# Reshaping a nanobody against an ABC transporter-like protein

The target was an ABC transporter-like protein: MTRLLEIRDLRASYNASEVLHGIDMNVEAGQVTALLGANGAGKTTTLRAICRFMARTSGKVTFRGQQIEDRSTEQIAVLGVGHVPDGRGTFLGLTTRENLYLGCHARKDRRAVEEDVERMYDYFPRLKERRAQQAGTLSGGEQQMLAIARALMARPALLLLDEPSFGLAPMMVRDIFAIMRRIRDEQQVAILLVEQNARIALELADTAYLLESGRIVKHGTSESMRGDDAVRRAYLGE

The starting nanobody, numbered sequentially like the target: DVQLQESGGGLVQAGGSLRLSCAASGSVLSFKAMGWWRQAPGKEREFVARIINNTDTKLADSVKGRFTISIDSAENTLALQMNRLKPEDTAVYYCFAVSLFQYWGQGTQVTVSS

Folding the sequences together gives this model.
Amino acid sequence: MTRLLEIRDLRASYNASEVLHGIDMNVEAGQVTALLGANGAGKTTTLRAICRFMARTSGKVTFRGQQIEDRSTEQIAVLGVGHVPDGRGTFLGLTTRENLYLGCHARKDRRAVEEDVERMYDYFPRLKERRAQQAGTLSGGEQQMLAIARALMARPALLLLDEPSFGLAPMMVRDIFAIMRRIRDEQQVAILLVEQNARIALELADTAYLLESGRIVKHGTSESMRGDDAVRRAYLGE
Amino acid sequence: DVQLQESGGGLVQAGGSLRLSCAASGSVLSFKAMGWWRQAPGKEREFVARIINNTDTKLADSVKGRFTISIDSAENTLALQMNRLKPEDTAVYYCFAVSLFQYWGQGTQVTVSS
């Protein structure tokens, strides 16, 4: 079985400051993988490194059987990697509808695009209600939903999510994660989820990796990670 | 990292014209969208104009027929041509650009005197 994403000895730096010190991890097709860790552990840098964005990188990244470590950010997106960045995922200066259509601007299948827009409105009914509204006037939770929906408009094989729960009320977080579970199940999209909140991430994830100071220090199934004494005490509040 | 810098603001009499420019640290043609928002004293920011894929333009109703948004590929800038200016157009004008993120400039002051 070919892994969807395979990462070997991934290092990443900003100028002279190395943030990732050689990490190994995999993402399986159609599954949710969580990358856990404290703020500053390298979680966001990992997603940026996969997308070849902002950081100098070395190591090997294979996606859908192709090495991508020398591809541009745009080329990686065309290969089927969607990226929902932390806090800046929604284009606030554009309407809800304009945000959705920017997610698929490279697609030429116009009828299928319109069907996918309606599917996004079915997942996120609030977005349909506000489709002509400037995105900057949406609530934070609605902006997060829009960022996810826009990324899905490209029909990615892998969706990278950078702390999607940050700054949201608990009820909104629950709703977004329930929708993401439906999307994974119905569309067979693999998800790499970066979260500081280990409890909510492990509820969604099939497998998890724990990142500390730029290194993977533990990995396993979500069940095994929830049962680990060190994880429970350090990250689950037990 | 993307940096945006506005220029061309200033004081102008009602009925006059100004042309704002927004320079980017990368190619303006590489952005999925660019545009302008403004903020008048004591008011919230409001949409002015945007351009998508370098060709699809939209303007706010309050400026339609008076303002024009365009890409100047030779100067590598986004432009906002503002004609028939009114005192109500007095504001700080902010450039934005969209790629992986949305970026904002620092703003330029436009003051329209009666």

All the structures and outcomes here were predicted by computation, and none was measured in an experiment.

## CDR1 and CDR2

The first variant changed the binder's alanine 33 to valine in CDR1 and isoleucine 52 to valine in CDR2. It scored far below its parent, the starting design. Ala33 had rested against the target's Leu94, and Ile52 against its Glu98, but the variant could not be placed reliably on the target. Crowding at 33 or lost reach at 52 could have been responsible.

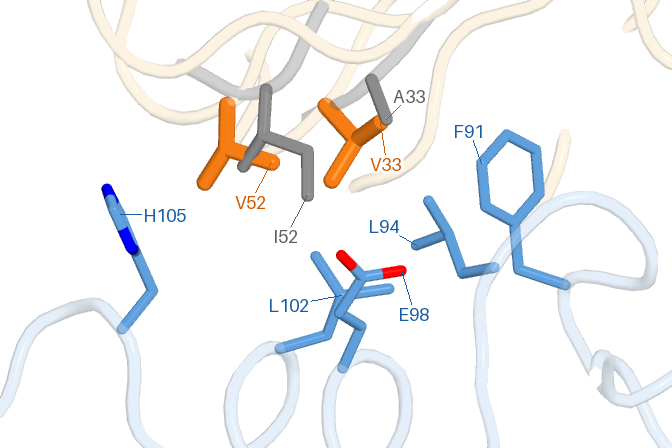
Alanine 33 to valine and isoleucine 52 to valine, with old side chains in gray, new ones in orange, and target residues including Leu94 and Glu98 in blue. Throughout, dashed lines are the polar contacts of just the one model drawn; the text follows the consensus of the predictions, so the two can differ.

Next came lysine 32 to leucine in CDR1, with asparagine 53 to glutamine in CDR2, and the predicted effect was positive. Lys32 had leaned on the target's His105; leucine kept that contact and also reached its Leu102. Residue 53 only grazed His105 in either form, and the binder's Phe101 lost contact with the target's Arg88. Leucine meeting leucine offered a plausible hydrophobic gain, although neither mutation was tried alone. Both went into the new parent.

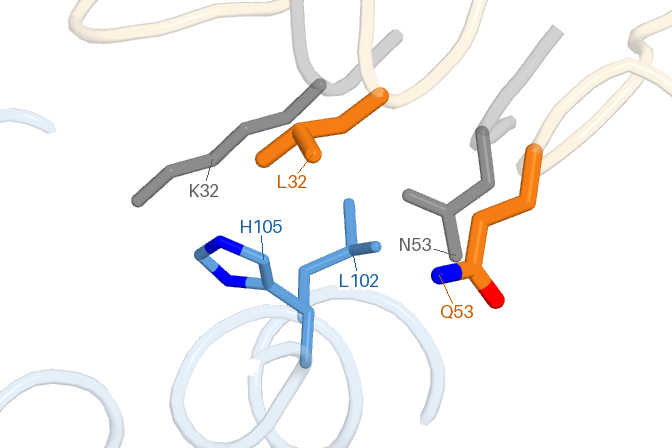
Lysine 32 to leucine and asparagine 53 to glutamine, with the target's Leu102 and His105.

## CDR3 and the target's loops

In CDR3, valine 98 to tyrosine with glutamine 102 to histidine underperformed badly in silico. Val98 had touched the target's Phe91, while Gln102 had lain against Phe91 and Leu92 and hydrogen-bonded to the backbone of Leu92 and Gly93. No dependable complex emerged. Tyrosine may have been too large, or the histidine ring may have missed those backbone groups.

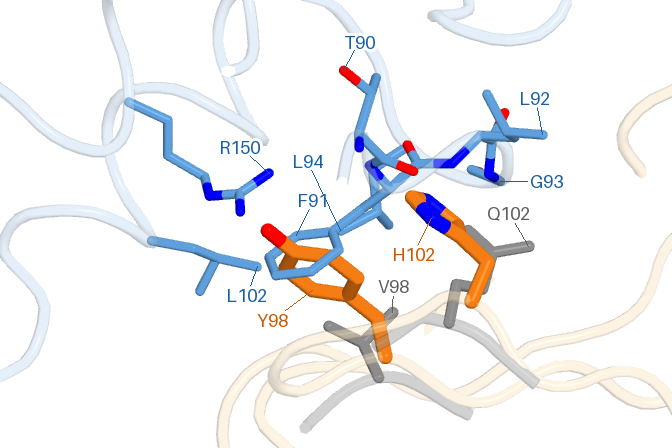
Valine 98 to tyrosine and glutamine 102 to histidine, overlaid on the parent's pose, with target residues including Phe91, Leu92 and Gly93.

In the same loop, leucine 100 to valine with glutamine 102 to tyrosine was expected to reduce affinity sharply. Leu100 had sat against the target's Phe53, and the variant's binding mode was uncertain. Once again a ring had replaced the flexible hydrogen-bonding chain at 102, but the shorter valine could also have contributed.

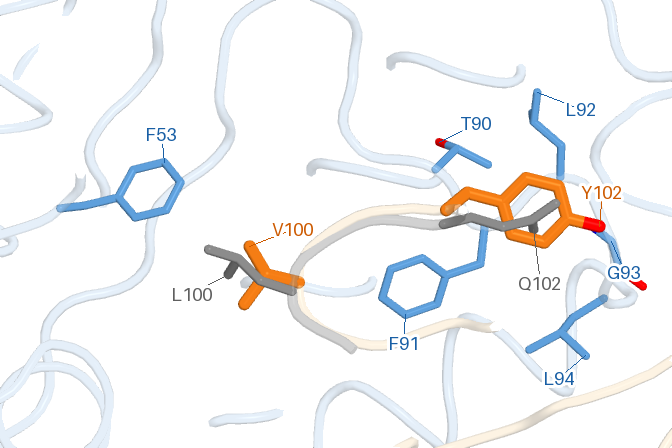
Leucine 100 to valine and glutamine 102 to tyrosine, overlaid on the parent's pose, with the target's Phe53 and Thr90 through Leu94.

Leucine 100 to proline, on its own, scored below the parent. Proline gave up the contact with the target's Phe53 and merely brushed its Phe91. This suggested that reaching Phe53 mattered, though proline also restricts the backbone and may have altered the loop.

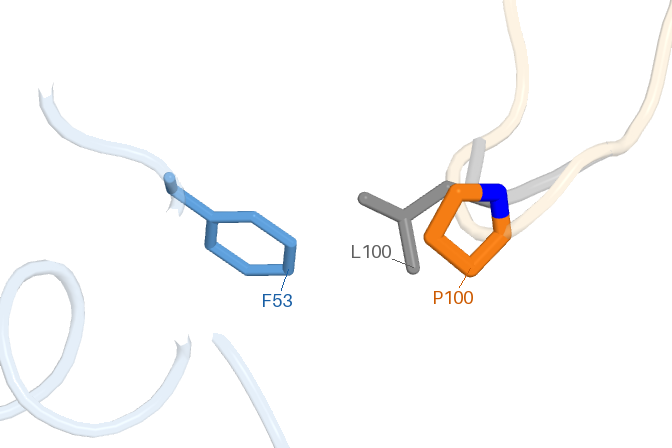
Leucine 100 to proline, with the target's Phe53.

## Arg50, Phe101 and Leu32 of the binder

Another variant combined arginine 50 to phenylalanine in CDR2 with phenylalanine 101 to leucine in CDR3. The predicted effect was strongly negative. Arg50 had lain along the target's Leu94 and formed a salt bridge with its Glu98, while Phe101 had nestled against its Phe53 and Pro85. With both a charge and that ring gone, and no trustworthy structure to inspect, the blame could not be divided.

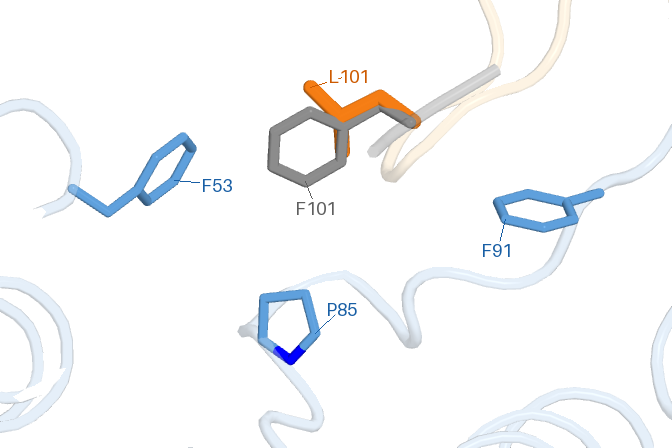
Phenylalanine 101 to leucine, overlaid on the parent's pose, with the target's Phe53, Pro85 and Phe91.

What about phenylalanine 101 to glycine alone? It scored far below the parent, and its position on the target was unresolved. Glycine offers no side chain to the target's Phe53 and Pro85, and it loosens the backbone, so the ring had probably served as an anchor for CDR3.

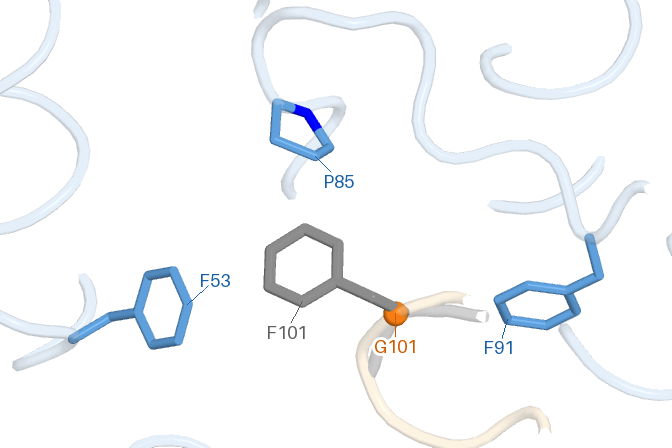
Phenylalanine 101 to glycine, overlaid on the parent's pose, with the target's Phe53, Pro85 and Phe91.

Leucine 32 to tyrosine together with phenylalanine 101 to tryptophan underperformed by a wide margin in silico. The parent had used Leu32 against the target's Leu102 and His105, and Phe101 against its Phe53 and Pro85. Both side chains grew, but without a credible arrangement of the complex, the contacts could not show which was at fault.

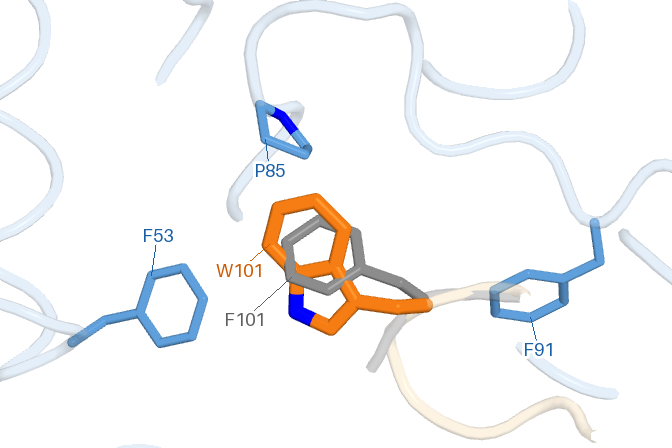
Phenylalanine 101 to tryptophan, overlaid on the parent's pose, with the target's Phe53, Pro85 and Phe91.

Arginine 50 to serine, as a single mutation, was expected to reduce affinity greatly. The nanobody no longer had a well-defined placement. Serine is short and neutral, so it presumably could neither cover the target's Leu94 nor pair with its Glu98. Here the loss could be assigned to position 50, even though the binder's Lys58, another salt-bridge partner of Glu98, was still present.

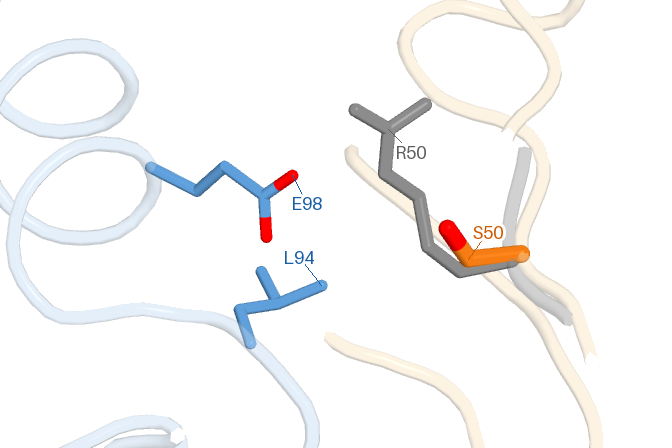
Arginine 50 to serine, overlaid on the parent's pose, with the target's Leu94 and Glu98.

## Around the target's Phe91 to Leu94

Leucine 32 to phenylalanine with glutamine 102 to glutamate scored far below the parent. This time the nanobody shifted on the target. Phe32 met the target's Leu94 and Tyr101 as well as Leu102 and His105, while Glu102 lost the backbone hydrogen bonds and only skimmed Thr90, Phe91 and Leu92. The framework's Trp37 and Phe47 left the target's Gln134, and the binder's Phe96 left Leu94. New contacts elsewhere, including Phe101 with the target's Thr73, did not compensate. Perhaps the larger ring at 32 had pulled the binder out of register.

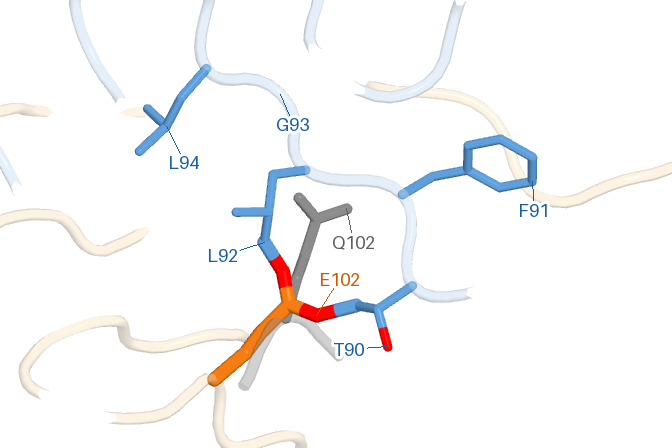
Glutamine 102 to glutamate, with the target's Thr90 through Leu94.

For alanine 33 to aspartate in CDR1 with phenylalanine 96 to serine in CDR3, the predicted effect was negative and large. Both original residues had touched the target's Leu94, and Phe96 had also covered Gly93. The variant gave no reliable complex, plausibly because a charged and a small polar side chain made poor partners for leucine.

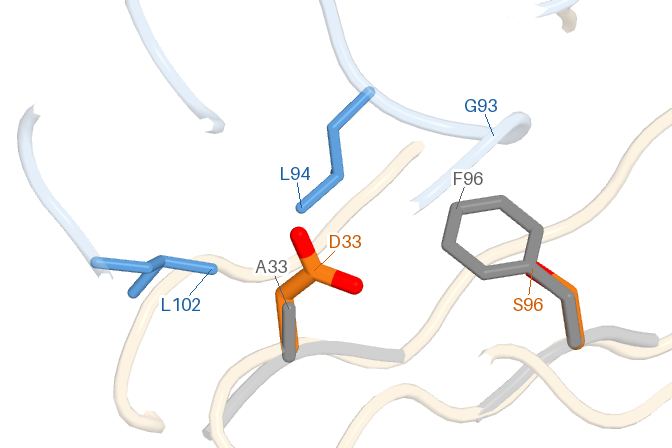
Alanine 33 to aspartate and phenylalanine 96 to serine, overlaid on the parent's pose, with the target's Gly93, Leu94 and Leu102.

Asparagine 54 to lysine in CDR2 with glutamine 102 to glutamate outperformed the parent in silico. Glu102 kept glutamine's contacts with the target's Phe91 and Leu92, along with hydrogen bonds to the Leu92 and Gly93 backbone, and the framework's Trp104 gained a contact with Gly93. Residue 54 had no consistent target partner before or after, so the contacts did not settle which mutation helped. Glutamate evidently could fit, which pointed toward Phe32 in the earlier shift. Both mutations were carried forward.

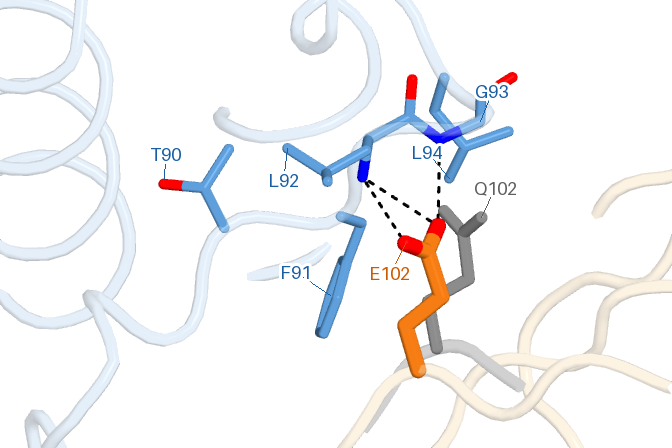
Glutamine 102 to glutamate, with target residues including Phe91, Leu92 and Gly93.

## Around the target's Phe53

On this parent, phenylalanine 101 to tryptophan scored about level. Tryptophan met the same target residues, Phe53 and Pro85, and the binder's Arg50 added packing against Glu98. The site apparently accepted either aromatic ring, making Tyr32 the likelier problem in the earlier pairing. The parent kept its phenylalanine.

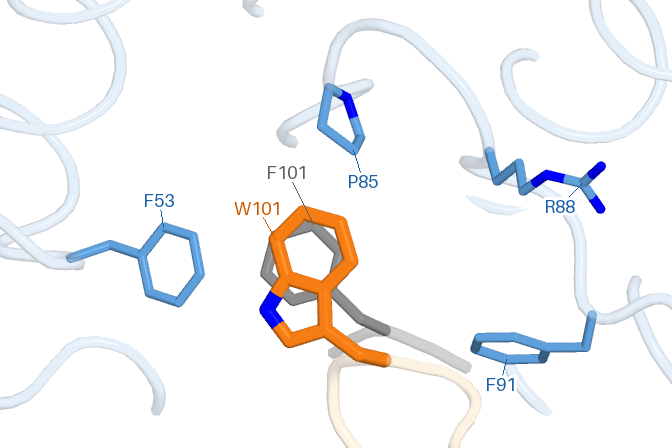
Phenylalanine 101 to tryptophan, with the target's Phe53, Pro85, Arg88 and Phe91.

Leucine 100 to tyrosine was expected to enhance affinity. In this parent, Leu100 had touched the target's Phe53 and Thr73. Tyrosine kept both and extended to His83, on a target strand, packing against it and forming a hydrogen bond. A ring tipped with a hydroxyl seemed well suited to this partly aromatic, partly polar patch, and the mutation was kept.

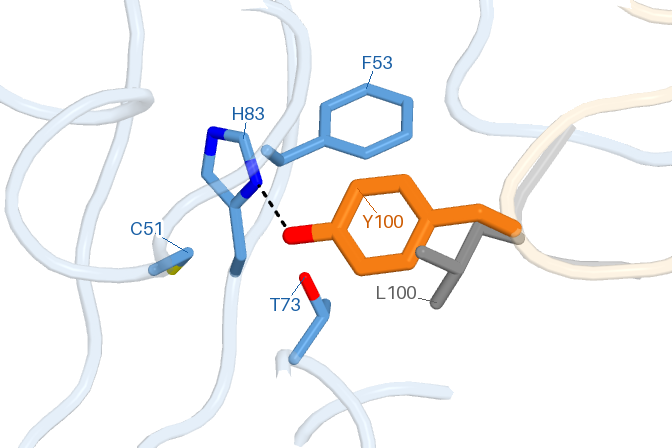
Leucine 100 to tyrosine, with the target's Cys51, Phe53, Thr73 and His83.

## The whole interface

That last variant was the best overall and scored far above the start. It carried Leu32, Gln53, Lys54, Tyr100 and Glu102, and its interface was predicted with confidence.

Its sequence was: DVQLQESGGGLVQAGGSLRLSCAASGSVLSFLAMGWWRQAPGKEREFVARIIQKTDTKLADSVKGRFTISIDSAENTLALQMNRLKPEDTAVYYCFAVSYFEYWGQGTQVTVSS

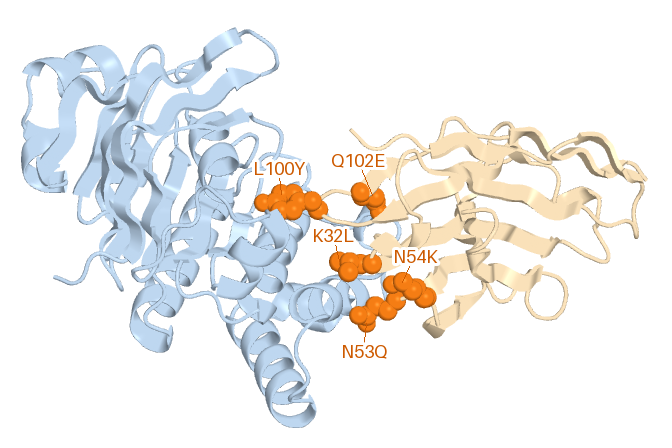
The final complex, with the target in pale blue, the binder in pale orange, and side chains that differ from the start as orange spheres.

So what did this target want? In CDR3, the predictions favored tyrosine at 100 to span the target's Phe53, Thr73 and His83, phenylalanine or tryptophan at 101 against Phe53 and Pro85, and glutamine or glutamate at 102 to hydrogen-bond with the Leu92 and Gly93 backbone. They also favored arginine at binder position 50, facing the target's Leu94 and Glu98, and probably leucine at 32, beside its His105.

They argued directly against serine at 50, proline at 100 and glycine at 101. On the weaker evidence of paired mutations, they discouraged rings at 32 and 102, and favored keeping the binder's Ala33, Ile52, Phe96 and Val98 nonpolar and at their original sizes.